# Designing a minibinder for L-ectoine synthase

Target, L-ectoine synthase: MIVRTTAEITDTERDITSEDGNWRSKRIILGGDKVGFSFHETTIKAGSVNEFHYANHVEAVWLVEGTGKLIDLDNDKVYELGPGSMYLLNGHERHRVEPETEMRMLCVFNPPVTGREVHDENGVYPLIEVPA

Starting binder, the first template: QRISFEEMQRRQSAVMAAMTAVQLKYLDGDYPDLSPAEKEAFDAEMRPLYQQMEAVRKAYRGQ

A model of the two together, with the target as the first chain:
């Protein structure tokens, strides 16, 4: 049994903020926990525009708080999100998240994020552009 | 001809299972400290799997 809190991982190597400051990911479960998925709490700033492409993972997202838009860039579809919304990127869709209010979400990745993908040139990271 | 979504999922699932198996060989504990040799071996095993996943995406989307 493993128990972790966001308080104990805050400001550690498991707590990643994007270079532009638009999103922050707290990595609660990583590849080293050996359960076949990773689990993150992510916050995204109100009014930001964020494009993602997880080329080597499937991601499921549960929106806990906040409102905004999810844009499927591969199929030109727009979804309005609010608390209790889920989306599953089972086709490796390029997508954009446009928060109206600050969004707090829980993210599951298969295969797991290893914890080295932000700065590790050997980790194939989700295609989060460096200037994203 | 592009593959169906069902065929893409079959290939995707197989590649993801292989990636997980490689992670289980090398990754242990919080933010693993791999030796230089372990890092090289891990990267060498993952690289063809990333290439296979790219091939799956291209077969499905044509990109």
């Amino acid at each position: 049994m493993i128990v972790r809190t966001t308080a104990e991982i805050t400001d550690t190597e498991r707590d990643i903020t994007s270079e532009d400051g638009n999103w922050r990911s707290k990595r609660i479960i990583l590849g080293g926990d050996k359960v076949g998925f990773s689990f993150h709490e992510t916050t995204i700033k109100a009014g930001s525009v964020n494009e993602f492409h997880y080329a080597n993972h499937v991601e499921a997202v549960w929106l806990v708080e906040g409102t905004g838009k999810l844009i499927d860039l591969d199929n030109d579809k727009v979804y309005e999100l609010g608390p209790g919304s889920m989306y599953l990127l089972n086709g490796h869709e390029r997508h954009r998240v446009e928060p109206e209010t600050e969004m707090r979400m829980l993210c599951v990745f298969n295969p797991p994020v290893t914890g080295r993908e932000v700065h590790d040139e050997n980790g194939v990271y989700p295609l989060i552009e460096v200037p994203a | 001809q592009r593959i169906s979504f069902e065929e893409m999922q079959r290939r995707q699932s197989a590649v993801m299972a292989a990636m997980t198996a490689v992670q289980l060989k090398y990754l242990d504990g919080d933010y693993p400290d791999l030796s230089p040799a372990e890092k090289e071996a891990f990267d060498a095993e993952m690289r063809p799997l990333y290439q296979q996943m790219e091939a799956v995406r291209k077969a499905y989307r044509g990109q």

All structures and binding outcomes here are computed predictions; none were measured.

## 1. M16Y

Is M16Y positive, negative, or null for predicted affinity?

Result: Negative. In the binder's first helix, Met16 rests against target Val58, Asn110 and Pro111. Tyrosine gives up Asn110 but reaches Asn56 and hydrogen-bonds to His92 and the His57 backbone. Burying its hydroxyl may cost more than those bonds repay.

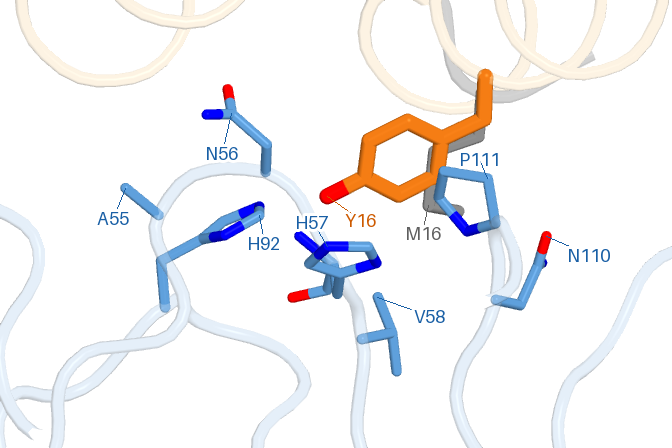
M16Y, old side chain gray and new orange, with target His57, Val58 and His92 in blue. Dashes in these pictures mark polar contacts in a single prediction; the discussion ignores those that don't recur across predictions.

## 2. R57N/R61S

Could you tell me whether R57N/R61S improves affinity?

Result: No, predicted affinity drops. In the binder's second helix, Arg57 engages target Ala55 and His92, while Arg61 forms a salt bridge with target Asp74 and a hydrogen bond to the Gly91 backbone. Neither replacement keeps a steady contact, probably for lack of reach.

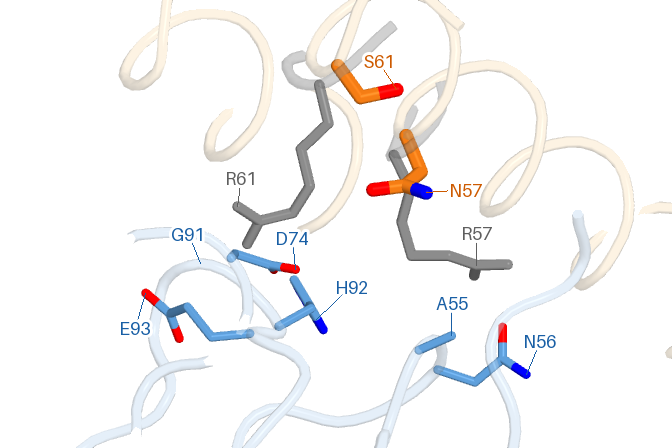
R57N/R61S with target Ala55, Asp74 and His92.

## 3. R57G/R61L

Is the R57G/R61L design better, worse, or tied with the template?

Result: Far worse in prediction, with no reliable placement on the target. Neither replacement can supply arginine's charge or side-chain hydrogen bonds, and glycine may also loosen the helix.

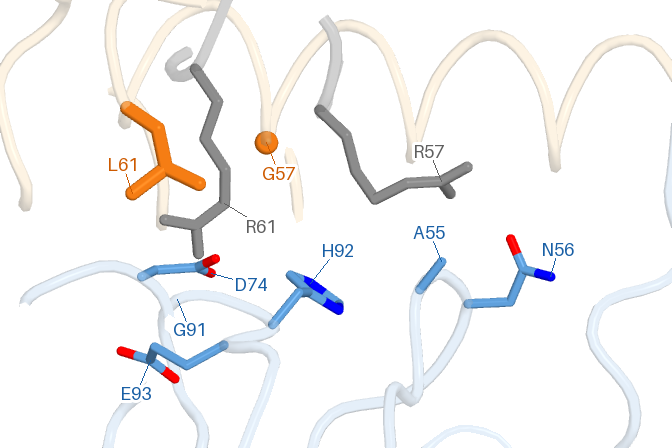
R57G/R61L with target Ala55, Asp74 and Gly91.

## 4. F5Y/D28S

Would F5Y/D28S be expected to raise or lower binding?

Result: Lower it, and sharply. In the first helix, Tyr5 keeps phenylalanine's contact with target Asn90 and adds a hydrogen bond. In the binder's loop, Ser28 only grazes the target, losing aspartate's salt bridge to Lys34. Either replacement could be responsible.

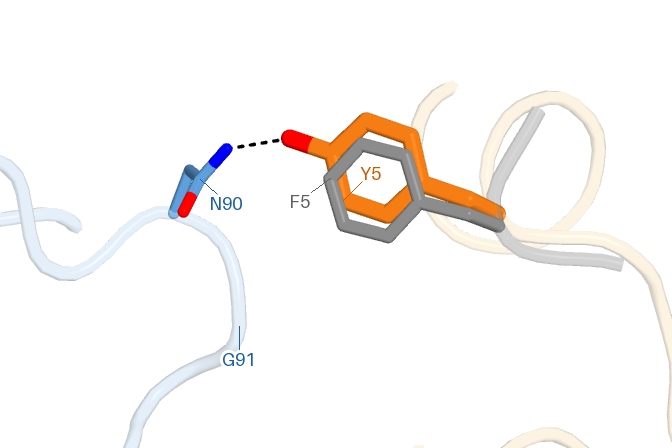
F5Y with target Asn90 and Gly91.

## 5. Q12E/D43N

Is Q12E/D43N a gain, a loss, or neutral for binding?

Result: A predicted loss. In the first helix, Glu12 keeps glutamine's hydrogen bond to target His92 but loses the one to the Asn90 backbone, perhaps because a carboxylate cannot donate. In the second, Asn43 gains contacts with target Leu127 and Ile128. The two effects cannot be separated.

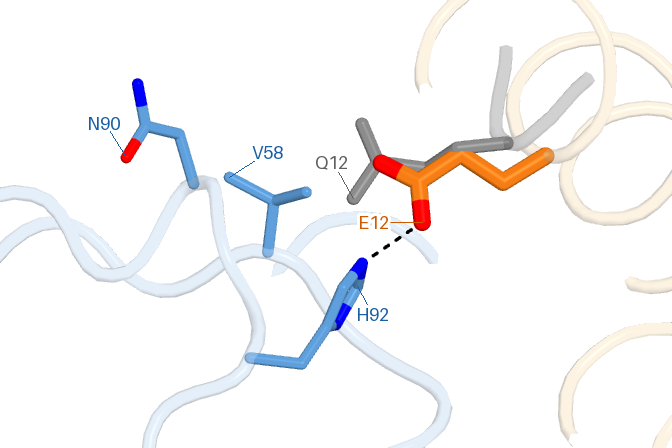
Q12E with target Asn90 and His92.

## 6. Q1N/M16F

How does Q1N/M16F rate for affinity: positive, negative, or null?

Result: Positive, the prediction says, and this becomes the template. Binder position 1 has no steady contact before or after. Phe16 keeps methionine's three target partners and adds Asn56 and His57. A ring without a hydroxyl plausibly suits this site, though it is not tested alone.

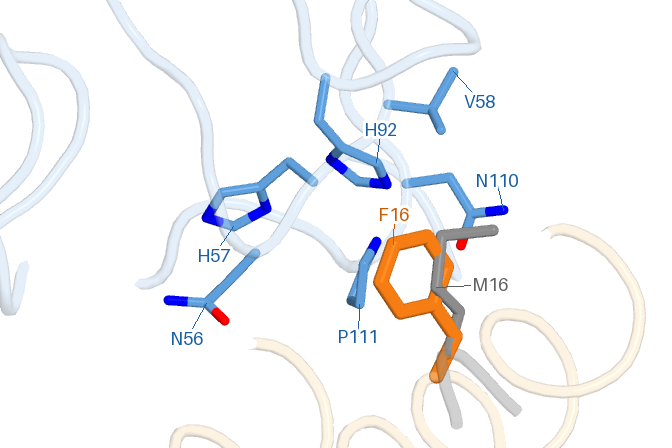
M16F with target Asn56, His57, Val58 and Pro111.

## 7. R57K/R61A

Does R57K/R61A improve the binder's affinity?

Result: No, predicted affinity falls steeply. Lys57 still touches target Ala55 but loses the backbone hydrogen bond and His92, while Ala61 abandons target Asp74 and Gly91. Keeping a positive charge at 57 does not rescue this pair.

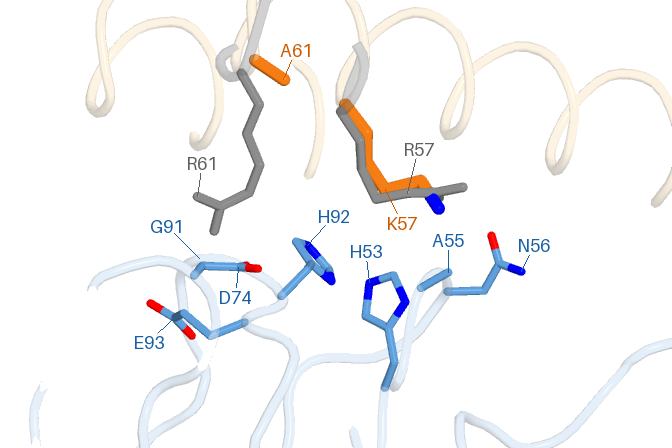
R57K/R61A with target Ala55, Asp74 and His92.

## 8. D33A/R61I

Which tag fits D33A/R61I: better, worse, or tie?

Result: Worse, by a wide predicted margin. Ala33 removes a loop charge close to the like-charged target Glu13, which should help in principle. Ile61, however, loses arginine's bonds to target Asp74 and Gly91. That may outweigh any relief, but neither replacement is isolated.

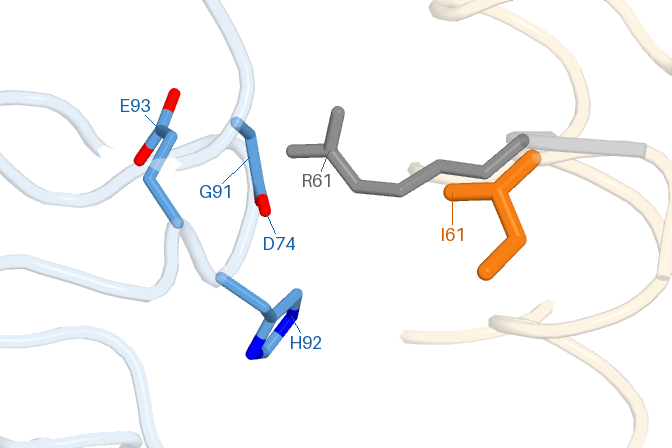
R61I with target Asp74 and Gly91.

## 9. Y31T/R57L

Relative to the template, should Y31T/R57L raise or lower binding?

Result: Lower it greatly, in the model. Thr31, in the loop, loses tyrosine's contacts with target Thr114 and Arg116. Leu57 still lies against target Ala55 and His92 but cannot make arginine's hydrogen bond. Both losses may contribute.

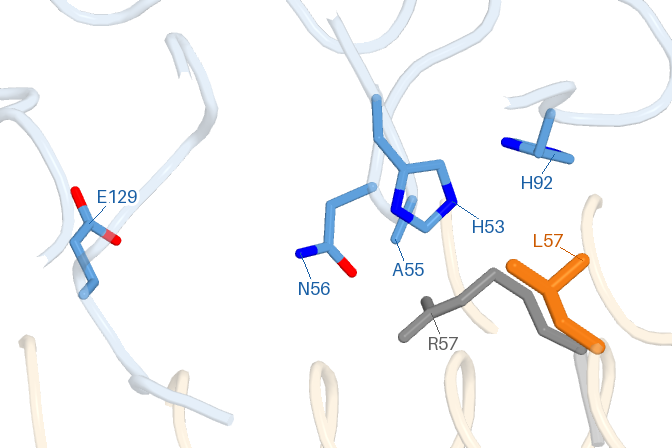
R57L with target Ala55 and His92.

## 10. Q23W/M53T

Would you label Q23W/M53T a gain, a loss, or neutral?

Result: A large predicted loss, with no dependable binding arrangement. In the template's first helix, Gln23 hydrogen-bonds to the target's Pro112 backbone and touches Thr114; in the second, Met53 meets target His92. Tryptophan may be too bulky, or threonine too short.

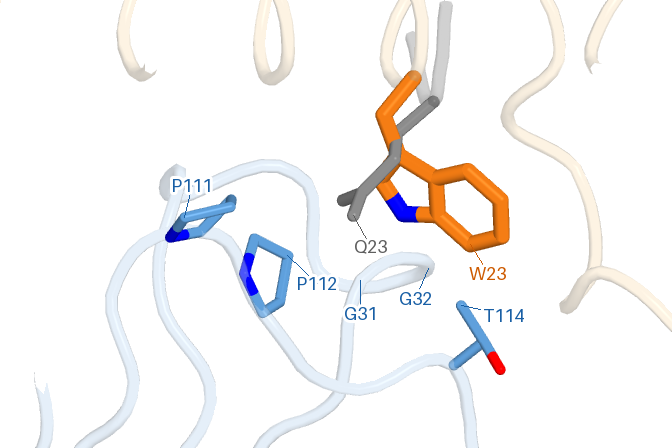
Q23W with target Pro112 and Thr114.

## 11. F16D/P32Y

Is the effect of F16D/P32Y on affinity positive, negative, or null?

Result: Strongly negative in prediction; the binder finds no convincing position. Aspartate puts a charge where the ring meets target Val58 and Pro111, which is probably costly. Tyr32 also replaces a loop proline touching target Gly115, so the cause remains uncertain.

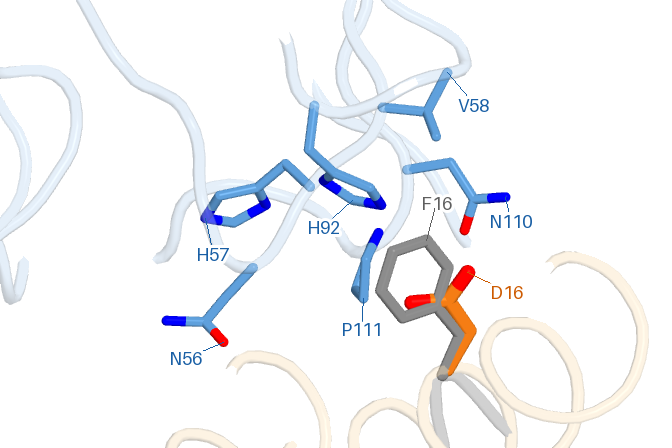
F16D, laid onto the template's pose, with target Val58 and Pro111.

## 12. F5L/F16I

Can you say whether F5L/F16I improves affinity?

Result: No, computed affinity drops. Leu5 loses target Asn90, and Ile16 retains only target Asn110 and Pro111 of phenylalanine's partners. Both replacements are hydrophobic, suggesting that size and shape also matter at one or both sites.

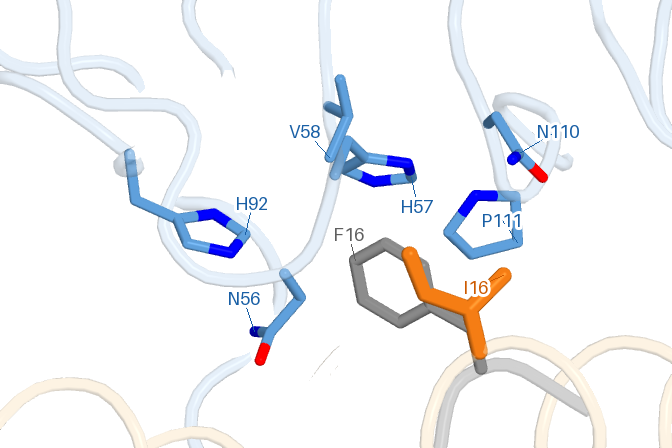
F16I with target Val58, Asn110 and Pro111.

## 13. L27E

Is the L27E design better, worse, or a tie?

Result: Predicted to be far worse, with no trustworthy docking. The template's Leu27, in the loop, lies against target Gly31, Gly32 and Thr114 and makes a backbone hydrogen bond to Lys34. Glycines leave the target's backbone exposed, a surface that probably suits leucine better than a carboxylate.

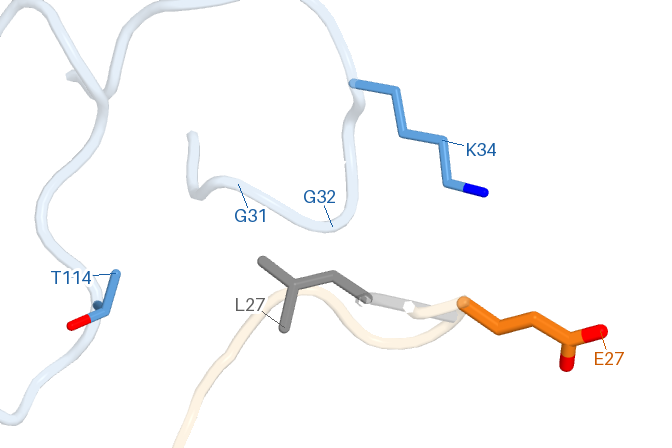
L27E with target Gly31, Gly32 and Thr114.

## 14. Q12R/P32W

Is Q12R/P32W expected to raise or lower binding?

Result: Raise it, most likely, and this design becomes the template. Arg12 keeps the hydrogen bond to target His92, leans on Val58, and restores a bond to the Asn90 backbone missing since design 6. Trp32 extends proline's contact with target Gly115 to Glu13, Arg14 and Leu30. Either could account for the gain.

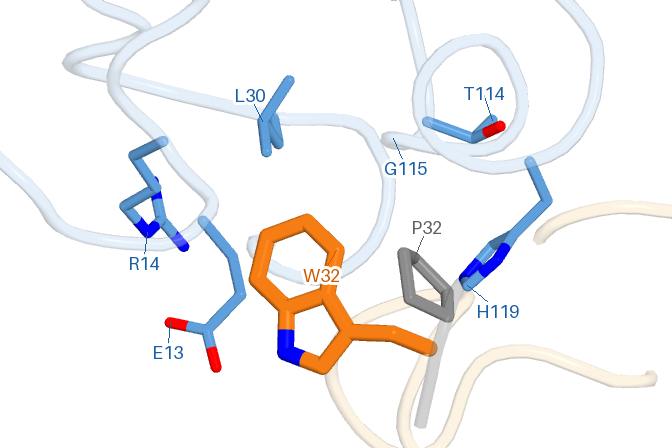
P32W with target Glu13, Arg14, Leu30 and Gly115.

## 15. Q23H/W32H

Does Q23H/W32H count as a gain, a loss, or neutral?

Result: A large predicted loss. His23 stays against target Pro112 and Thr114 but drops glutamine's hydrogen bond. His32 bonds to the target's Gly115 backbone, yet its smaller ring no longer covers Glu13, Arg14 or Leu30. Binder Asp30 also loses its salt bridge to target Arg14. The replacements are not tested separately.

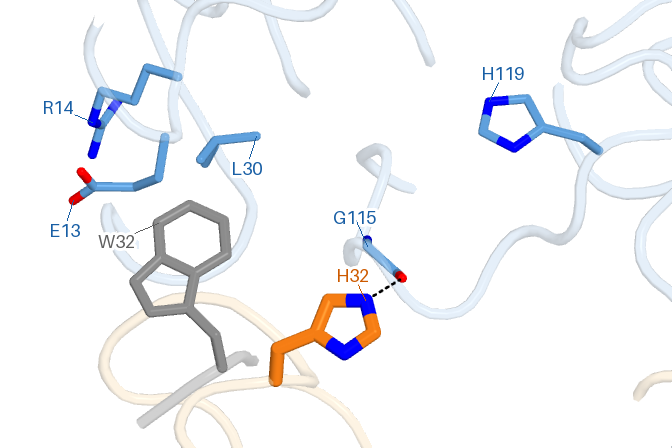
W32H with target Arg14, Leu30 and Gly115.

## 16. L27Q

Would you rate L27Q positive, negative, or null for affinity?

Result: Strongly negative, as modelled. Gln27 touches target Gly31 and hydrogen-bonds to the Gly32 backbone, but loses Thr114 and Lys34. Since this neutral replacement also fares badly, charge alone is unlikely to explain design 13.

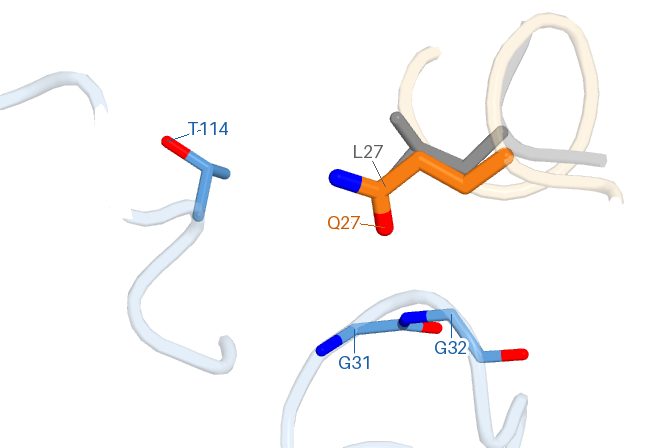
L27Q with target Gly31, Gly32 and Thr114.

## 17. T20Y

Does affinity improve with T20Y?

Result: Yes, predicted affinity improves, and Tyr20 joins the template. Thr20, in the first helix, only brushes target Pro111. Tyrosine reaches target Gly36 and Pro112 and hydrogen-bonds to the backbone of Lys34 and Gly36. Its ring apparently fills unused space while delivering the hydroxyl to polar partners.

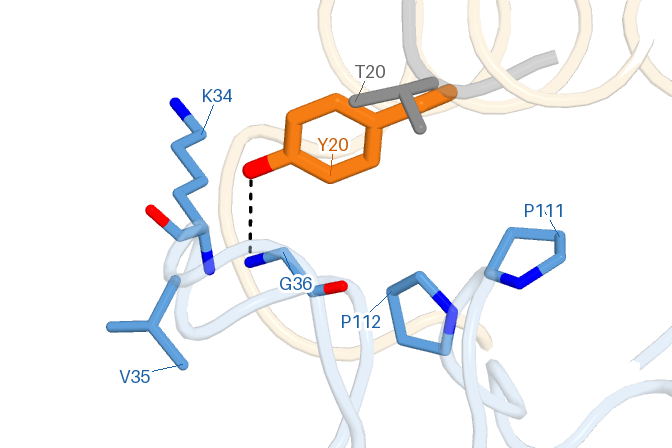
T20Y with target Lys34, Gly36 and Pro112.

## 18. L27A

How would you tag L27A: better, worse, or tie?

Result: Far worse in prediction. Ala27 touches target Lys34 but loses Gly31, Gly32 and Thr114. Alanine is nonpolar but small, so the three replacements at this position suggest that leucine's bulk and hydrophobicity both matter.

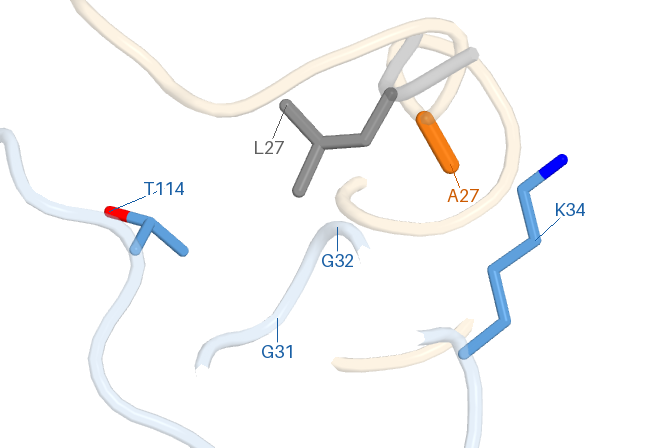
L27A with target Gly31, Lys34 and Thr114.

## The final binder

Design 17 is the best overall. It carries Q1N/Q12R/M16F/T20Y/P32W, has a confidently modelled interface, and is predicted to bind far better than the start.

Final sequence: NRISFEEMQRRRSAVFAAMYAVQLKYLDGDYWDLSPAEKEAFDAEMRPLYQQMEAVRKAYRGQ

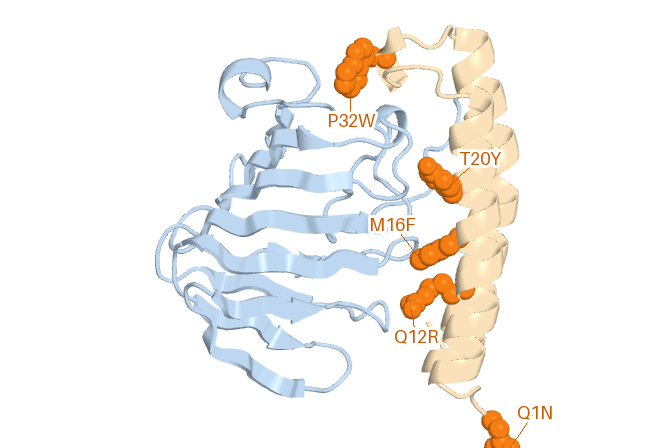
The final complex, target pale blue and binder pale orange, with side chains that differ from the start as orange spheres.

## What this target wants

The clearest evidence comes from single replacements. The predictions favor leucine at binder position 27, against target Gly31, Gly32 and Thr114, over charged, polar or small residues. They favor tyrosine at 20, reaching the target backbone at Lys34 and Gly36. At 16 they disfavor tyrosine despite its added hydrogen bonds.

Paired replacements give more tentative guidance. They favor phenylalanine at 16, against target Val58 and Pro111, and a long hydrogen-bond donor, arginine, at 12, near target Asn90 and His92. In the loop, they favor tryptophan at 32, spanning target Glu13, Arg14 and Leu30. They also support keeping binder Phe5 against target Asn90, Gln23 bonded to target Pro112, Tyr31 against target Thr114 and Arg116, and Arg57 bonded to target Ala55. Every design that replaces binder Arg61 fares worse, although it is not among the final interface's contacts.

Overall, the predictions favor large side chains that fit the target's loops and donate hydrogen bonds to their backbone. They argue against shortening those side chains, placing acids at 16 or 27, or trading a good fit for a new hydrogen bond.